Side-chain swaps in a minibinder against bacterial glutathione S-transferase

This site on a bacterial glutathione S-transferase poses a mixed chemical problem. An exposed strand edge offers backbone hydrogen bonds, while the neighbouring surface sets aromatic and aliphatic side chains among charged ones. A binder has to cover the greasy parts without stranding polar groups away from water.

Target sequence: MSEFLYHITSREEWSQAQSEYLPVNFAKEGFIHCSYHQQIVGSANKFFHGQRNLVLLKIIPQKITSNIVDENLEGGKVMFPHIYGPLPVDAVTQVIDFPCEQDGSFCLPQIG

Starting 64-residue minibinder: QHQQERHFTFKSPRAQELLAEGRRAVKEAQKTVPAGDKVKAKAKYEFMKAVLALAQQIEREDQQ

Folding the sequences together gives this model.
Amino acid sequence: MSEFLYHITSREEWSQAQSEYLPVNFAKEGFIHCSYHQQIVGSANKFFHGQRNLVLLKIIPQKITSNIVDENLEGGKVMFPHIYGPLPVDAVTQVIDFPCEQDGSFCLPQIG
Amino acid sequence: QHQQERHFTFKSPRAQELLAEGRRAVKEAQKTVPAGDKVKAKAKYEFMKAVLALAQQIEREDQQ
Repeated sequence: MSEFLYHITSREEWSQAQSEYLPVNFAKEGFIHCSYHQQIVGSANKFFHGQRNLVLLKIIPQKITSNIVDENLEGGKVMFPHIYGPLPVDAVTQVIDFPCEQDGSFCLPQIG
Repeated sequence: QHQQERHFTFKSPRAQELLAEGRRAVKEAQKTVPAGDKVKAKAKYEFMKAVLALAQQIEREDQQ
């Protein structure tokens, strides 16, 4: 039984990926921050409020070649999946437009 | 089953501390390595990969 992982990034940054995606924030943090399905909106509202031109990447975890570590780095009680390496582009099964609402908040987009 | 091979949680405080030290080192290095420098980002990935390997070893040693 496997859950999809989700990653929020800019359309511009995603468009630059070739065989592997390694976000600029990886150079700063040392991992790619991801969400489970039920965590998407909370993460978007907490970290991406008002940001435009975002996409949501739907990721097949079985196609990820790097370690995935569930950890809580934010002082709360909820664990988030972190990918400690590049994400193969082939692991992304869907790229979903993820616009914010008029007030800058996010609602869950339609996911296939 | 297959997710579990590469998908885990660290329980050992020492393993968690080592991983936190690795992340801190990457964050400190950001002051000298521009964001978006993919060659330097690759080097940081290799560093974090080594840190993770050590954290996993510590986790196995501390596992109760």

All structures and outcomes here were computed rather than measured, with each effect judged by comparing predicted interfaces. Every design carried one or two swaps in the binder and was compared with the reference, the best design up to that point.

Lys44→Tyr, in the binder's second helix, gave a poorer predicted binder. The lysine had rested against target Ala27 and hydrogen-bonded to its backbone, whereas tyrosine found no lasting partner. A flexible amine probably reached that backbone more easily than a rigid ring could, and Lys44 stayed.

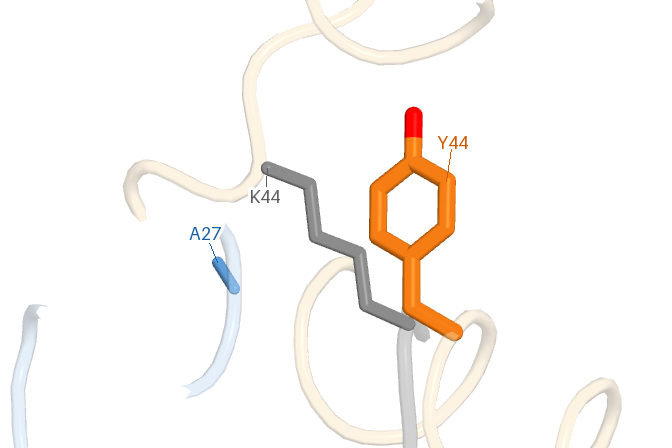
Lys44→Tyr beside target Ala27, with the old side chain in gray, the new one in orange and the target in blue. Here and below, any dashes link polar atoms that lie close in one sampled model; a bond that most other predictions lack is treated as absent in the text.

Gln3→His left predicted binding essentially unchanged. Neither residue, near the binder's N-terminus, held a steady contact with the target, and the swap was not kept.

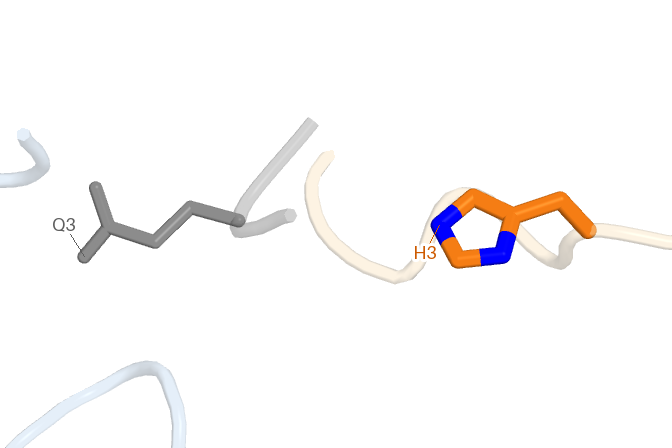
Gln3→His with the old binder overlaid on the new pose and no target residue near enough to draw.

Leu52→Arg was predicted to impair binding severely. This second-helix leucine had nestled against target Asn67, Val69 and Tyr84, and with arginine the binder could not be placed reliably. The likely cause was a long, charged side chain forced into a largely nonpolar patch. Leucine was retained.

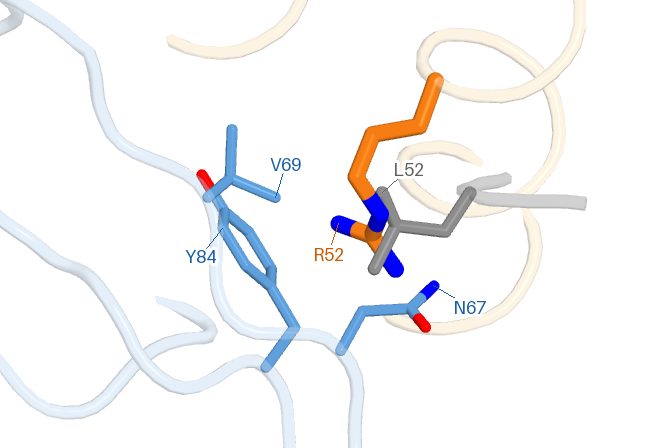
Leu52→Arg with target Asn67, Val69 and Tyr84.

Arg6→Pro/Arg23→Val produced a much poorer predicted binder, again without a trustworthy pose. In the binder's N-terminal loop, Arg6 had hydrogen-bonded to the backbone of target Thr65 and paired its own backbone with target Ile68. In the first helix, Arg23 had lain across target Phe31 and Leu73, with a salt bridge to Glu71 and a hydrogen bond to Tyr84. Proline lacks a backbone NH and valine lacks a charge, so either could have mattered. Both were dropped.

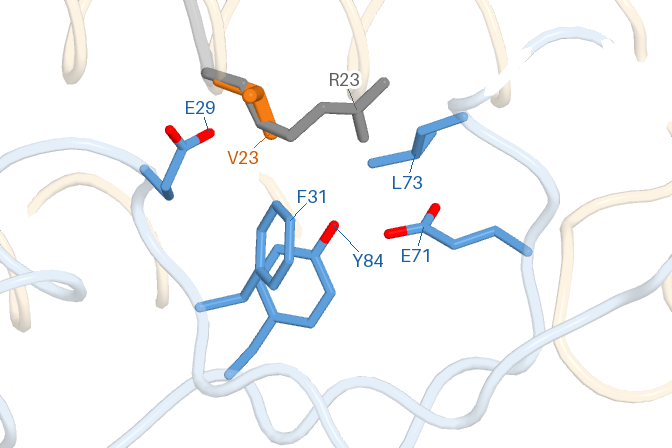
Arg23→Val, overlaid on the earlier design's pose, with target Glu29, Phe31, Glu71, Leu73 and Tyr84.

Lys42→Tyr was predicted to improve binding and became the reference. The lysine, in the second helix, had no stable hold on the target. Tyrosine hydrogen-bonded to target Glu20 and leaned on Glu20, Leu22 and Pro86. A ring with a polar tip plausibly suited this mix of hydrocarbon and carboxylate.

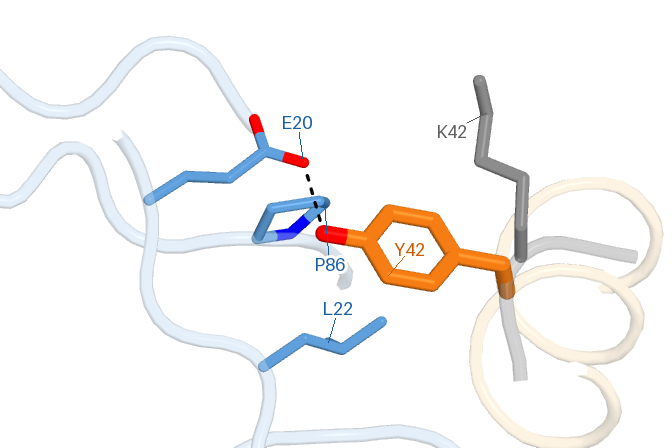
Lys42→Tyr with target Glu20, Leu22 and Pro86.

With Tyr42→Asn, predicted binding fell sharply. The contacts with target Glu20, Leu22 and Pro86 all vanished, and farther away binder Phe8 left target Val69. Asparagine can form hydrogen bonds but was apparently too short to make one here, so Tyr42 stayed.

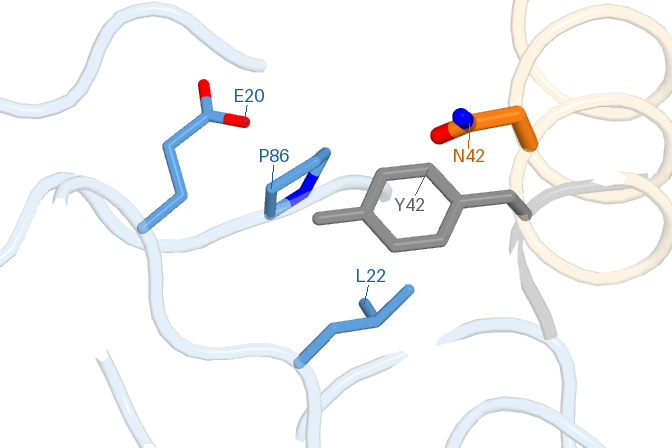
Tyr42→Asn with target Glu20, Leu22 and Pro86.

Gln30→Ala/Lys40→Ala made a better predicted binder, and both swaps were carried forward. Gln30, in the first helix, had pressed against target Ala27 and Lys28, which alanine only grazed. Position 40, in the second helix, lost a faint contact with target Ala27. Binder Val26 now met target Gly30 and binder Ala35 met target Lys28, although some packing elsewhere was lost. Trimming may have let the binder settle closer here, but neither swap could be credited alone.

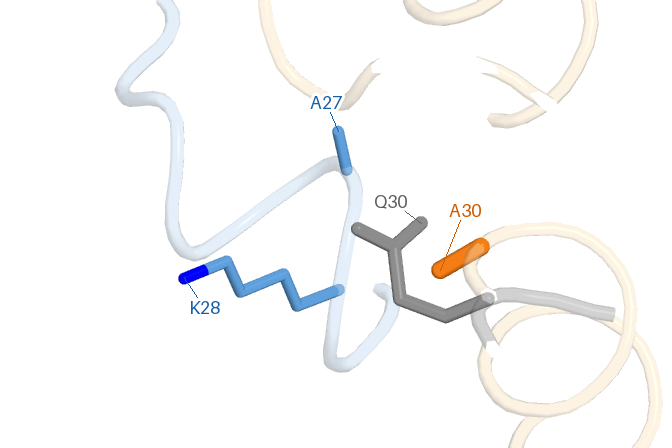
Gln30→Ala with target Ala27 and Lys28.

Ala35→Met, in the loop between the binder's helices, impaired predicted binding and was discarded. Methionine kept the contact with target Lys28 and added target Val24, yet binder Val26 came away from target Gly30. The extra bulk may have shifted the neighbouring helix.

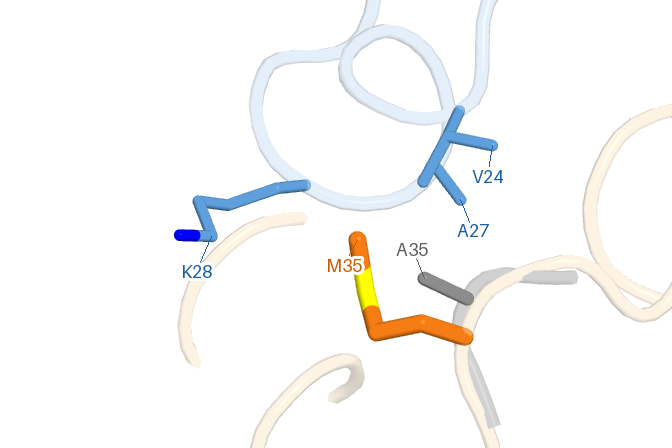
Ala35→Met with target Val24, Ala27 and Lys28.

Arg23→Val on its own made little difference to predicted binding. Valine still covered target Phe31 and Leu73 but gave up the polar links to Glu71 and Tyr84, while binder Val26 gained contacts with target Lys28 and Glu29. Those polar links therefore seemed dispensable. This also cast suspicion on the proline in Arg6→Pro/Arg23→Val, though the background had changed since. The reference kept Arg23.

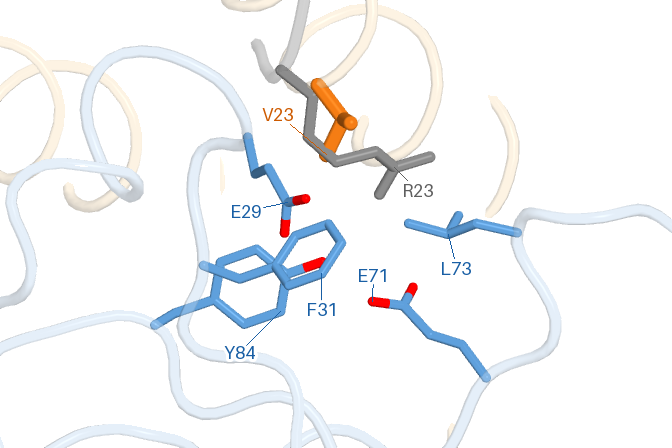
Arg23→Val with target Glu29, Phe31, Glu71, Leu73 and Tyr84.

Ala35→Glu yielded a poorer predicted binder. Despite its charge, glutamate formed no salt bridge with target Lys28 and touched target Val24 instead. Binder Val26 again lost target Gly30, and binder Lys27 lost its salt bridge to target Glu29. Together with the methionine result, this suggested that position 35 favored a small residue, and alanine remained.

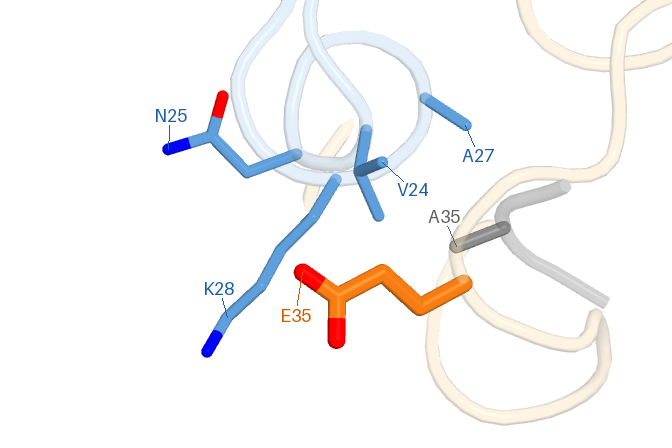
Ala35→Glu with target Val24, Asn25, Ala27 and Lys28.

Phe8→Asn was about neutral for predicted binding and was not adopted. The ring's packing against target Asn67 and Val69 disappeared, but the backbone pairing with target Ile68 and Asp70 survived. Binder Gln56 also gained a hydrogen bond to target Asn67. At this loop position, the main chain probably mattered more than the side chain.

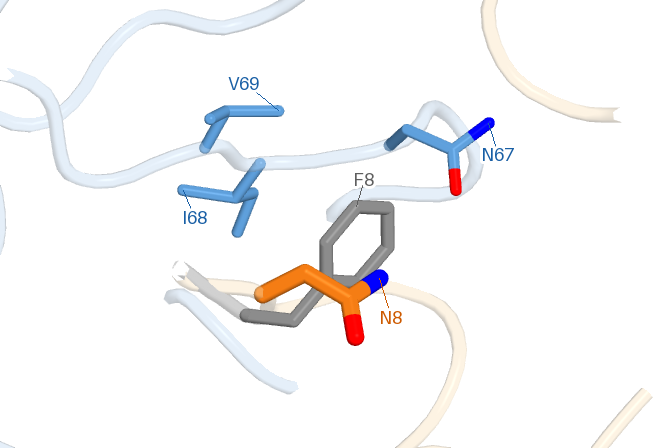
Phe8→Asn with target Asn67, Ile68 and Val69.

Val26→Tyr/Leu52→Ile was predicted to impair binding greatly and was rejected. Where valine on the first helix had touched only target Gly30, tyrosine also reached Ala27 and Glu29 and hydrogen-bonded to the backbone of target Phe26. Isoleucine kept leucine's contacts with target Asn67 and Tyr84. Elsewhere, binder Leu19 lost target Tyr84 and binder Phe8 lost target Val69. The larger ring or isoleucine's branching could have disturbed the overall fit, but their effects were not separated.

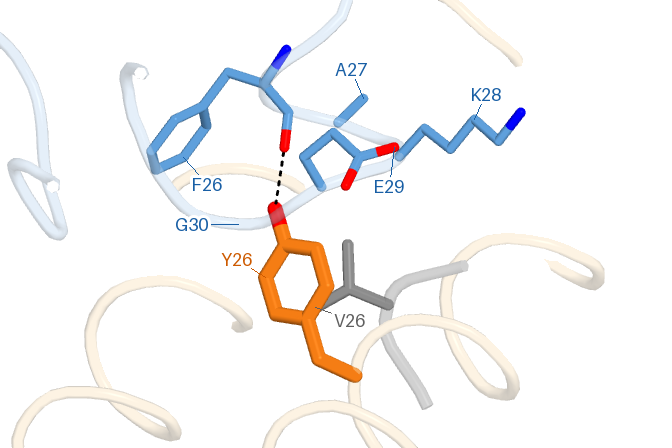
Val26→Tyr with target Phe26, Ala27, Lys28, Glu29 and Gly30.

Arg6→Asn improved predicted binding and joined the reference. Arginine had touched target Thr65 and Ser66 and hydrogen-bonded to the Thr65 backbone. Asparagine bonded instead to the backbones of target Ile64 and Ser66, preserving the main-chain pairing with Ile68. Binder Gln4 also gained a bond to the backbone of target Pro61. A short amide, able to both donate and accept hydrogen bonds, seemed well matched to this target loop.

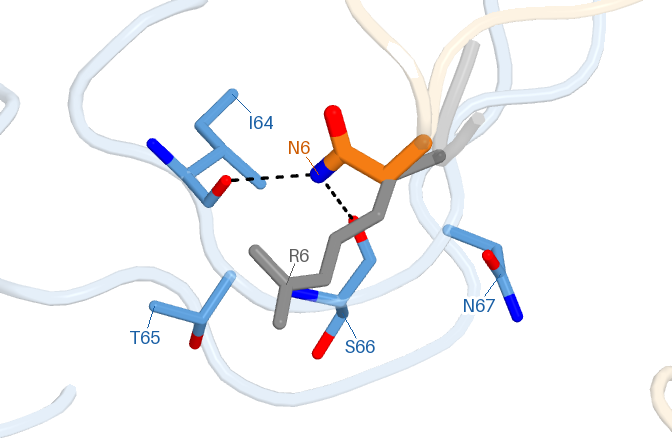
Arg6→Asn with target Ile64, Thr65, Ser66 and Asn67.

Asn6→Lys/Phe8→Leu came out as a poorer predicted binder and was set aside. Lysine lost the bonds to target Ile64 and Ser66, and leucine touched target Asn67 but no longer Val69. Both positions kept their backbone pairing. Since position 8 had tolerated asparagine, losing Asn6 was the likelier cause, though that swap was not tested alone.

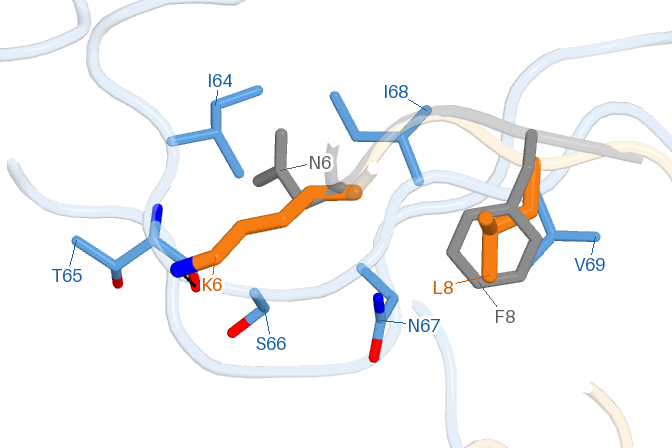
Asn6→Lys/Phe8→Leu along the target stretch from Ile64 to Val69.

Leu19→Lys/Met48→Val was predicted to impair binding, so the reference stood. Both original residues, one on each binder helix, had rested on target Tyr84, as did their replacements. Valine added target Phe26 and Gly30. Lysine formed a salt bridge to target Glu71 and a hydrogen bond to Tyr84, but binder Arg23 lost those same links. Partly burying a charge merely to replace existing bonds may have been costly, although the contacts did not settle which swap was responsible.

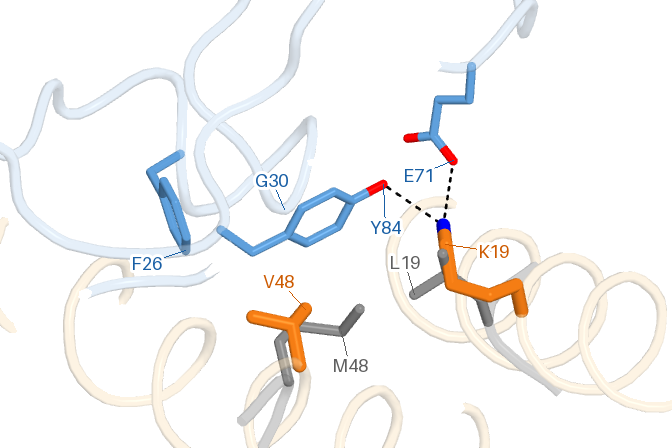
Leu19→Lys/Met48→Val with target Phe26, Gly30, Glu71 and Tyr84.

Asn6→Tyr/Lys38→Thr resulted in a poorer predicted binder and was not kept. Tyrosine preserved the backbone pairing with target Ile68 but lost the bonds to Ile64 and Ser66, and binder Gln4 lost its bond to target Pro61. Position 38, in the second helix, made no persistent target contact either way, which pointed tentatively to position 6.

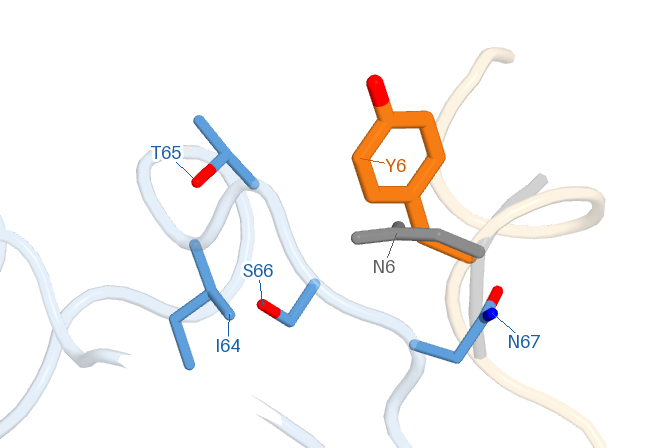
Asn6→Tyr with target Ile64, Thr65, Ser66 and Asn67.

The best design overall carried Arg6→Asn/Gln30→Ala/Lys40→Ala/Lys42→Tyr. It was a far better predicted binder than the start, with a confidently modelled interface.

Its sequence: QHQQENHFTFKSPRAQELLAEGRRAVKEAAKTVPAGDKVAAYAKYEFMKAVLALAQQIEREDQQ

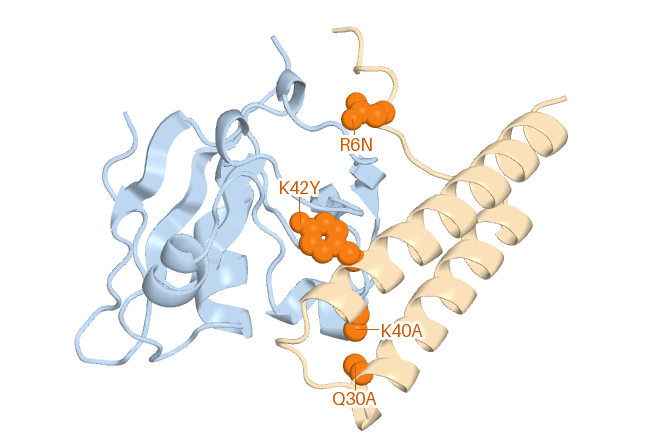
The whole final complex, with the target in pale blue, the binder in pale orange and side chains that differ from the start as orange spheres.

Taken together, the predictions favored a binder whose backbone at positions 6 and 8 paired with target Ile68 and Asp70, with asparagine at 6 to engage the adjoining target loop. They favored keeping binder Leu19, Met48 and Leu52 around target Tyr84, along with tyrosine at 42 to reach target Glu20 and Leu22, and lysine at 44 for the backbone of target Ala27. Binder His7 and Tyr45 also sat in the interface but were never varied. Near target Ala27 to Gly30, small binder residues did best: alanine at 35, the alanine pair at 30 and 40, and possibly valine at 26. The binder tolerated asparagine at 8 and valine at 23.

The predictions argued against arginine at binder position 52, bulk at 35, tyrosine at 44, a short side chain at 42 and, less certainly, proline at 6. Extra contacts did not reliably improve predicted binding when established ones were lost in exchange.